The binder covers a surface of a DUF4136 domain-containing protein that is made mostly of loops, with a little strand, and mixes aromatic rings and prolines with acidic side chains. It is a 69-residue minibinder with three helices.

Target sequence: MKKITLLLLYYLYQSCADKNNSFDEFDITYSNFFQVHNSIKLTNSDTVFIRKYYEDFELKNPYYHKDYYAILNKTDRDNINKAIANINLYNYDSVYQNKIIVDGFIYRIYLKKDDTEKSIFVSNKMPPEELNQLKQLILKSVDNLKLLKTDKNFSIKSQDIFPEPEKITY

Starting binder: MSEEEERAYLIYAKQKVHWEIMNKGISSEEIIKTIEEFLKIIREKIPDFPDAKATIEYLERALRFVKRR

Backbone model:
């Protein structure tokens, strides 16, 4: 009886934590320069972590962030996993950048899977379609989710999305 | 010049100032000069372009922040 109970707890624990993920680690950071600057970190469950970045020049340290979690629905999580499974990291450059920055959406993806890892920066240029589709799917899946504050520590490896800009003279 | 080039200049101004505040230990005097040069050009050359007012307001807030240091 006691061993059977432990096996049931083990299976229940395994089922809750044993999600079919196509990646070891994934985060994305994105911005439109004016309204939005966020990071989204996927986990081995339906939980995602969100970091929202703020700028307030009235503060002594004008740059700060607030952290949240949200719960993906099953369909969106399954679709994201399928999209990541179809990505072969060897097929992509590390940077897809247009020299002239216009109302662009910039983002960086960090992905670790299958003994490899890569960071891909996209700035005002159309990357390969599957990367663009993955970015759009993640952002749409998280849009309108209920965000709950969290104090849990999590790392973002995609956070460097504001490199020194190329000079423009007028 | 083109509308695209004018928009790129406004974006560049904000990016350059943001980058210098965040990443370079640039002296307050250097970054003040940079912000003031952007303000002068935008006010004189493209003050009525869409987003120019918002860009000026951003640069003015950044300037006040740097001057308080």
């Amino acid at each position: 009886m006691k061993k059977i109970t432990l096996l049931l707890l083990y299976y229940l624990y395994q089922s809750c934590a044993d999600k079919n993920n196509s990646f070891d680690e994934f985060d994305i950071t994105y911005s439109n320069f004016f309204q939005v600057h966020n990071s989204i970190k996927l986990t081995n469950s339906d939980t995602v972590f969100i970091r929202k970045y703020y700028e307030d020049f009235e503060l002594k340290n004008p740059y700060y962030h607030k952290d949240y979690y949200a719960i993906l629905n099953k369909t969106d999580r399954d679709n994201i996993n399928k999209a990541i499974a179809n990505i072969n990291l060897y097929n992509y450059d590390s940077v897809y950048q247009n020299k002239i920055i216009v109302d662009g959406f910039i983002y960086r993806i960090y992905l670790k899977k299958d003994d490899t890892e890569k960071s891909i920066f996209v700035s005002n240029k159309m990357p390969p379609e599957e990367l663009n589709q993955l970015k759009q799917l993640i952002l749409k899946s998280v849009d309108n989710l209920k965000l709950l504050k969290t104090d849990k520590n999590f790392s973002i490896k995609s956070q460097d999305i504001f490199p020194e800009p190329e000079k423009i003279t007028y | 010049m083109s509308e695209e080039e004018e928009r790129a200049y406004l974006i560049y101004a904000k990016q350059k100032v943001h980058w210098e505040i965040m990443n370079k230990g640039i002296s307050s005097e250097e970054i003040i000069k940079t912000i003031e040069e952007f303000l002068k050009i935008i006010r004189e050359k493209i003050p009525d372009f869409p987003d120019a007012k918002a860009t000026i307001e951003y640069l003015e807030r950044a300037l006040r922040f740097v001057k308080r240091r």

Every structure and binding effect described here is computed, not measured. Each round makes one replacement in the working design, meaning the best binder so far.

## Round 1: Y12E

Compared with the starting design, Y12E is predicted to bind far more weakly. Binder Tyr12, in helix 1, lies along target Pro165, Glu166, Lys167 and Ile168, whereas the glutamate variant finds no reliable placement on the target. Trading a broad ring for a negative charge near an acidic loop is the likely problem.

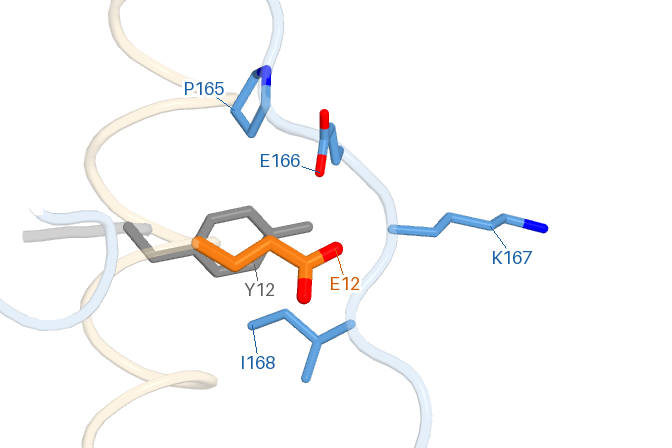
Y12E, with the old side chain in gray, the new one in orange, and target Pro165, Glu166, Lys167 and Ile168 in blue. Dashes in these pictures mark polar contacts in a single prediction; a bond that most other predictions lack is treated as absent in the text.

## Round 2: Y58L

In a word, the prediction for Y58L is worse. Binder Tyr58, in helix 3, rests against target Glu55 and Phe57 and hydrogen bonds to the glutamate. Leucine still touches Phe57 but has no hydroxyl to offer. The binder shifts and helix 1 loses contacts with target Phe33, Phe34 and Pro163, suggesting that the tyrosine helps position the whole molecule.

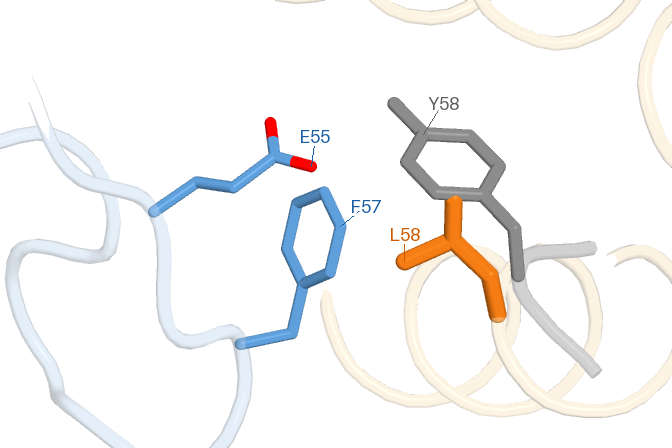
Y58L beside target Glu55 and Phe57.

## Round 3: Y9M

Once Y9M is made, the modelled interaction is undermined. In helix 1, binder Tyr9 spans target Ile168 and Tyr170, while methionine reaches only Tyr170. Binder Lys45 and Ile46 also lose touch with that tyrosine, and binder Glu20 ends up near the like charge of target Glu164. The ring may help organize this end of the interface.

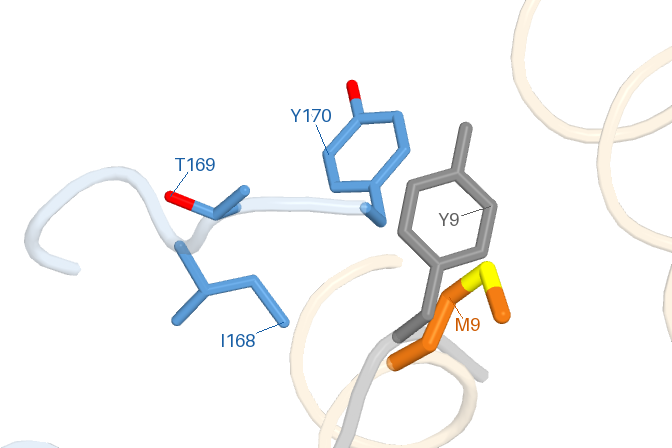
Y9M with target Ile168, Thr169 and Tyr170.

## Round 4: I46L

If the binder takes on I46L, its engagement with the target is expected to improve. Position 46 sits in the loop after helix 2 and touches target Tyr170 with either side chain. The contacts don't explain the gain, though leucine's different branching may fit the ring better. I46L is carried into the working design.

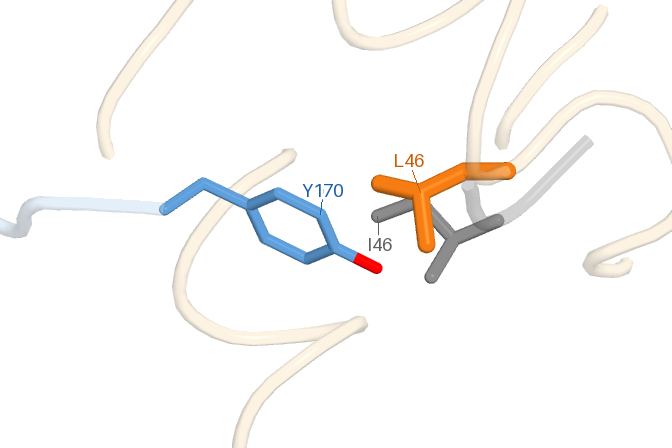
I46L next to target Tyr170.

## Round 5: E6D

E6D, in helix 1, has a neutral influence on predicted binding. Binder Glu6 only grazes target Tyr170, while the shorter aspartate hydrogen bonds to it, and binder Lys14 picks up target Phe33. A new hydrogen bond often just replaces one to water, which may be the case here. The working design keeps Glu6.

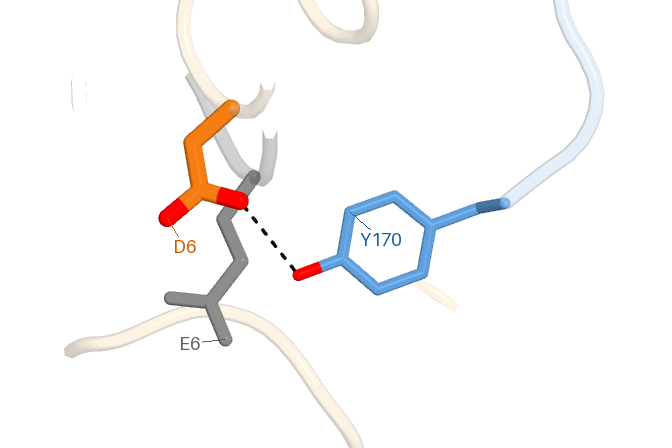
E6D near target Tyr170.

## Round 6: H18L

With H18L, computed binding deteriorates relative to the working design. Binder His18, in helix 1, sits among target Phe33, Tyr63 and Phe162, and leucine loses the Phe33 contact. A new salt bridge from binder Arg64 to target Glu58 doesn't compensate. Despite its aromatic neighbors, this spot may prefer a side chain with a polar end, since target Glu55 is close.

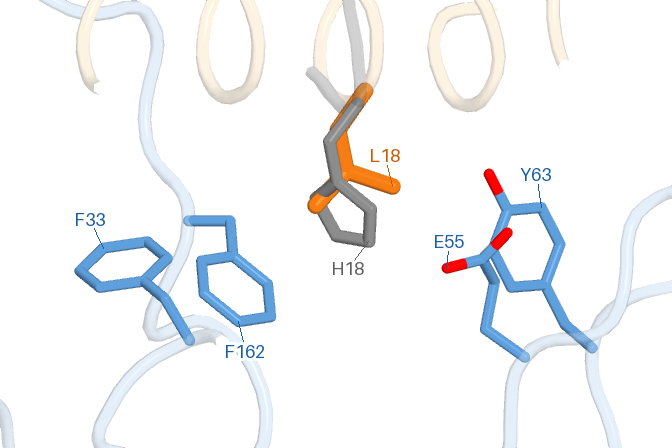
H18L among target Phe33, Glu55, Tyr63 and Phe162.

## Round 7: K14Y

Against the working design, K14Y is predicted to be weaker. Binder Lys14, in helix 1, leans on target Phe34. Tyrosine keeps that contact, reaches target Phe33 and hydrogen bonds to its backbone. However, binder Tyr58 switches its hydrogen bond from target Glu55 to Tyr63, so the local gain may come at a neighbor's expense.

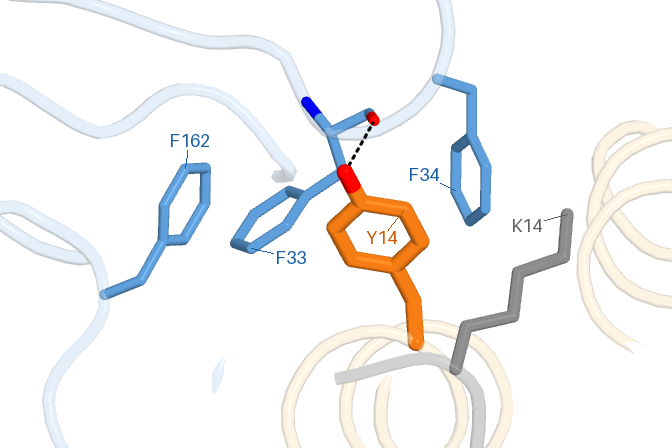
K14Y with target Phe33, Phe34 and Phe162.

## Round 8: W19H

If I had to sum up the prediction for W19H, it'd be much worse. Binder Trp19, in helix 1, covers target Pro163, Glu164 and Pro165. Histidine retains only Glu164, and binder Lys16 also comes off Pro165. Prolines stack well on broad aromatic faces, and the smaller ring probably cannot span this stretch.

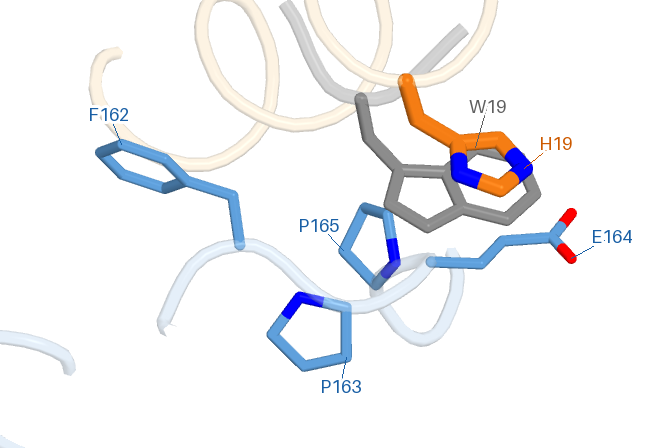
W19H beside target Phe162, Pro163, Glu164 and Pro165.

## Round 9: F65N

Making F65N severely undermines the modelled interaction. Binder Phe65, in helix 3, nestles against target Phe57 and Pro62, while asparagine touches only Phe57. The binder moves, gaining hydrogen bonds to the target backbone but separating its His18 from target Tyr63 and loosening its Tyr58 from target Glu55 and Phe57. A small polar amide seems a poor match for this nonpolar patch.

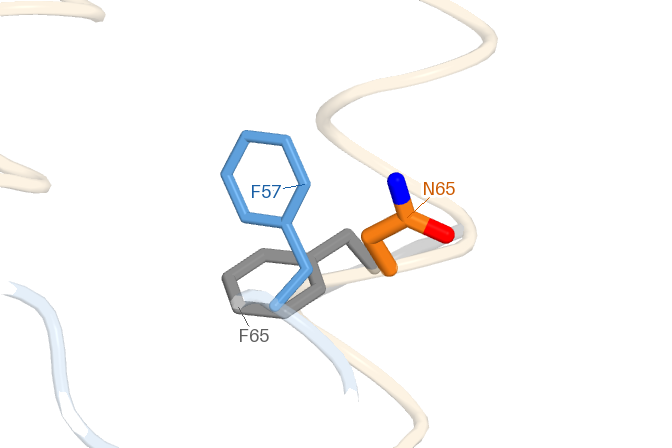
F65N near target Phe57, with the old binder laid onto the new pose.

## Round 10: Y12D

Should the binder take on Y12D, its engagement is expected to be badly impaired. Binder Tyr12 normally lines the target from Pro165 to Ile168, but with aspartate no trustworthy bound arrangement emerges. This echoes Y12E and suggests that the site rejects negative charge. Aspartate is also a poor helix former.

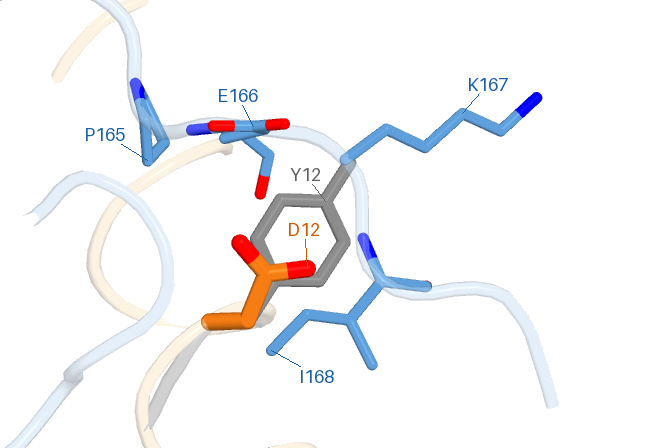
Y12D laid onto the earlier design's pose, with target Pro165, Glu166, Lys167 and Ile168.

## Round 11: I11L

Within helix 1, I11L makes no real difference to predicted binding. In the working design, binder Ile11 touches target Phe34 and Val102, while leucine meets their neighbors Phe33 and Ile101. This looks like an even trade of nonpolar contacts, and Ile11 stays.

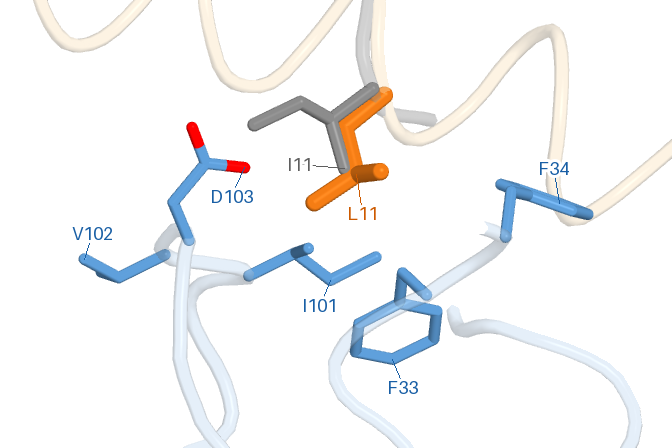
I11L among target Phe33, Phe34, Ile101, Val102 and Asp103.

## Round 12: Y12L

With Y12L, computed binding holds steady. Leucine gives up the tyrosine's contacts with target Pro165, Glu166 and Lys167, keeps Ile168 and adds Val102. Taken with the acidic replacements, this suggests that binder position 12 needs hydrophobic bulk, though not necessarily a ring. The working design retains Tyr12.

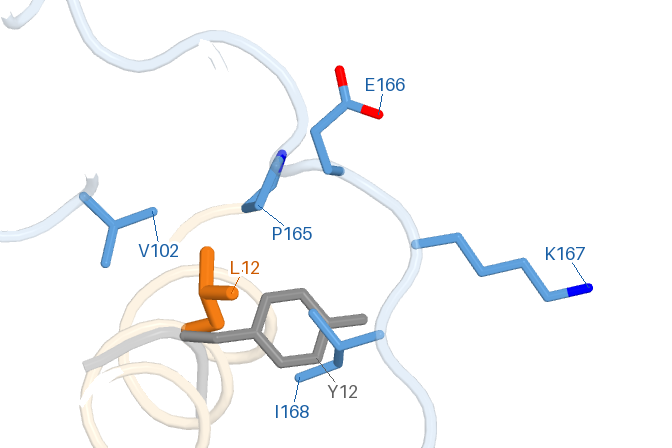
Y12L with target Val102, Pro165, Glu166, Lys167 and Ile168.

## Round 13: M1W

M1W and the working design are predicted to be about equivalent. At the binder's N terminus, either side chain touches target Tyr170. Binder Glu5 gains contact with that ring while binder Ile41 and Lys45 lose it, so the extra bulk appears mainly to reshuffle contacts. Met1 is kept.

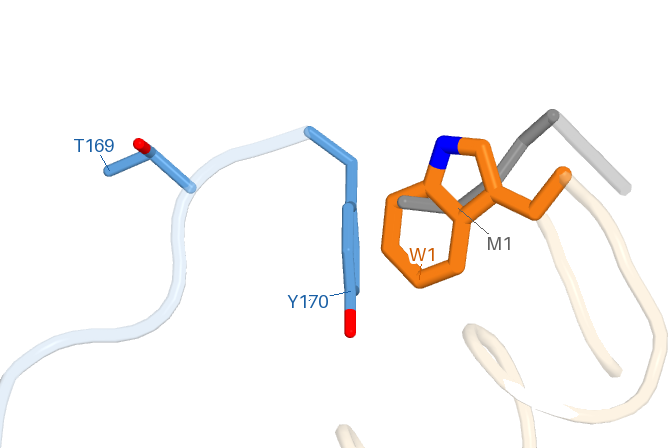
M1W beside target Thr169 and Tyr170.

## Round 14: Y9K

My one-word summary of the prediction for Y9K is worse. Like the tyrosine, lysine touches target Ile168 and Tyr170, and a backbone hydrogen bond to Tyr170 appears. Yet that target residue leaves binder Met1, Lys45 and Leu46 for binder Tyr12 and Phe38. As with methionine, a flexible chain seems less able to keep it seated.

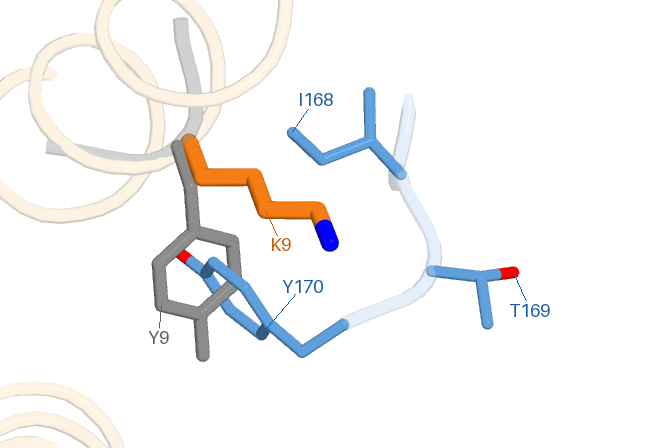
Y9K with target Ile168, Thr169 and Tyr170.

## Round 15: Y9F

After Y9F, the modelled interaction is preserved. Phenylalanine meets target Ile168 and Tyr170 just as tyrosine does. Since methionine and lysine both fare worse, the ring at binder position 9 appears to matter while its hydroxyl is dispensable. With no gain, Tyr9 remains.

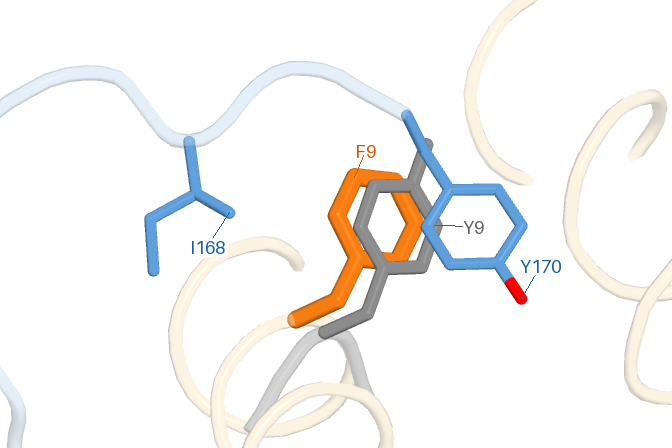
Y9F next to target Ile168 and Tyr170.

## Round 16: H18K

Give the binder H18K and its engagement is expected to be enhanced. Where histidine touches target Phe33, Tyr63 and Phe162, lysine runs along Phe34 and Phe162 and forms a salt bridge with target Glu55. Its hydrocarbon stem and charged tip probably satisfy both sides of this site, which leucine cannot do. Binder Tyr12 also gains target Ile101, and binder Met22 gains target Phe162. H18K joins I46L in the working design.

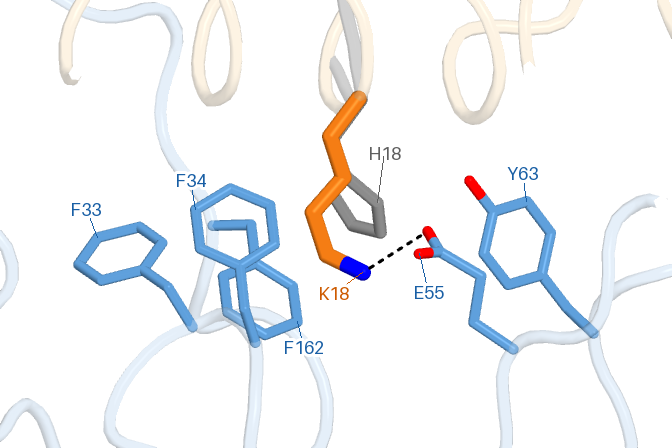
H18K among target Phe33, Phe34, Glu55, Tyr63 and Phe162.

## Round 17: F65M

F65M, within helix 3, is predicted to disfavor binding. Methionine keeps the phenylalanine's partners, target Phe57 and Pro62, so the contacts alone don't account for the loss. The setback is smaller than with asparagine, which would fit a patch that likes nonpolar side chains and prefers a rigid ring.

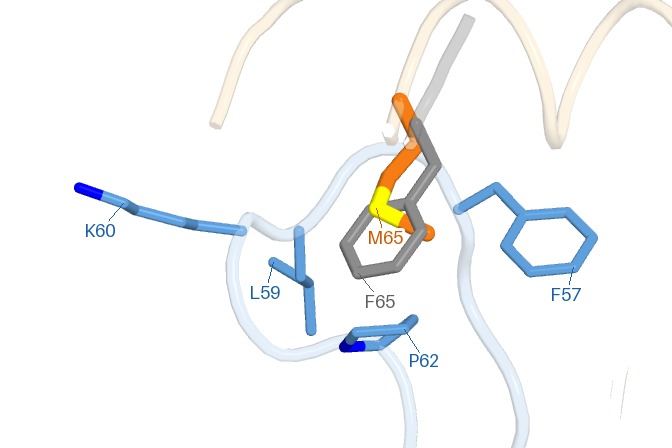
F65M with target Phe57, Leu59, Lys60 and Pro62.

## Round 18: R61V

With R61V, computed binding deteriorates sharply. Both arginine and valine touch target Phe57 from helix 3, but binder Tyr12 loses target Ile101 and binder Met22 loses target Phe162. These distant changes don't clearly explain so large a drop. Short, branched valine may cover the ring less well or unsettle the helix.

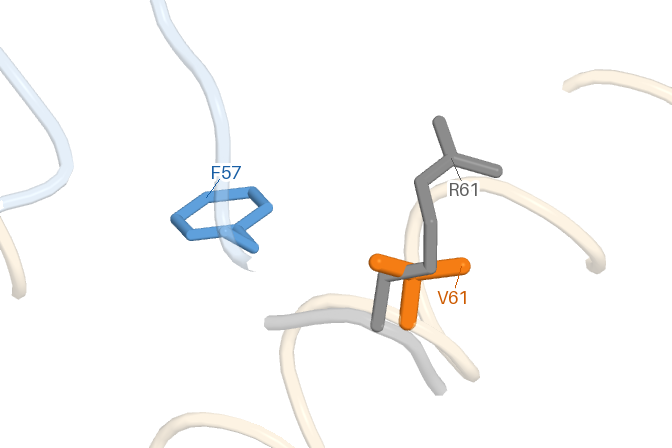
R61V beside target Phe57.

## Round 19: R7E

Set against the working design, R7E comes out about equal in predicted binding. Neither arginine nor glutamate makes a lasting contact with the target from this helix 1 position, which probably explains why the charge reversal is tolerated. Binder Arg7 stays.

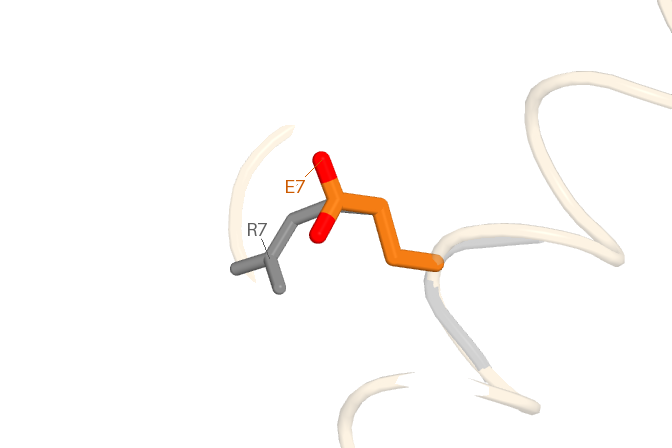
R7E, with no target residue close enough to be drawn.

## The final design and what the target wants

The best design overall carries I46L and H18K. It is predicted to bind far better than the starting binder, and its interface is modelled with confidence.

Final binder: MSEEEERAYLIYAKQKVKWEIMNKGISSEEIIKTIEEFLKIIREKLPDFPDAKATIEYLERALRFVKRR

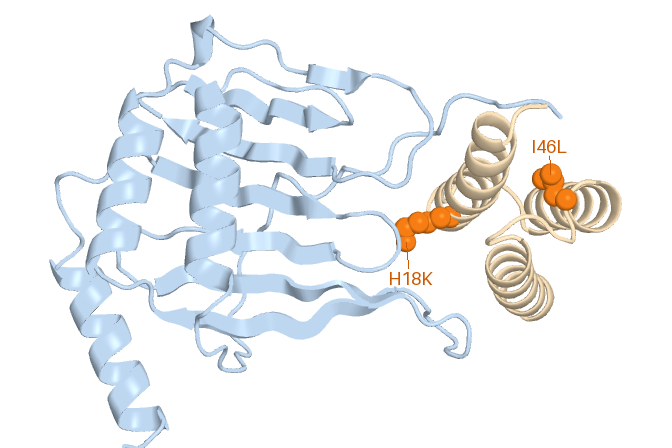
The final complex, with the target in pale blue, the binder in pale orange, and the side chains changed by I46L and H18K as orange spheres.

Along binder helix 1, the predictions favor large nonpolar surfaces facing the target loop from Pro163 to Tyr170: an aromatic ring at position 9, tyrosine or leucine at 12, and tryptophan at 19. Isoleucine and leucine serve about equally at binder position 11, while leucine is preferred at 46, beside target Tyr170. Lysine is favored over tyrosine at binder position 14, and over histidine or leucine at 18, where it can lie against aromatic rings and pair with target Glu55.

In helix 3, the predictions favor surrounding target Phe57 with binder Tyr58, Arg61 and Phe65, with the tyrosine also hydrogen bonding to target Glu55.

They argue most strongly against an acid at binder position 12, histidine at 19, valine at 61 and asparagine at 65, and also against swapping the rings at 9, 58 or 65 for the nonaromatic chains tried. The replacements at binder positions 1, 6 and 7 make little predicted difference, and an added hydrogen bond is not in itself a sign of a better design.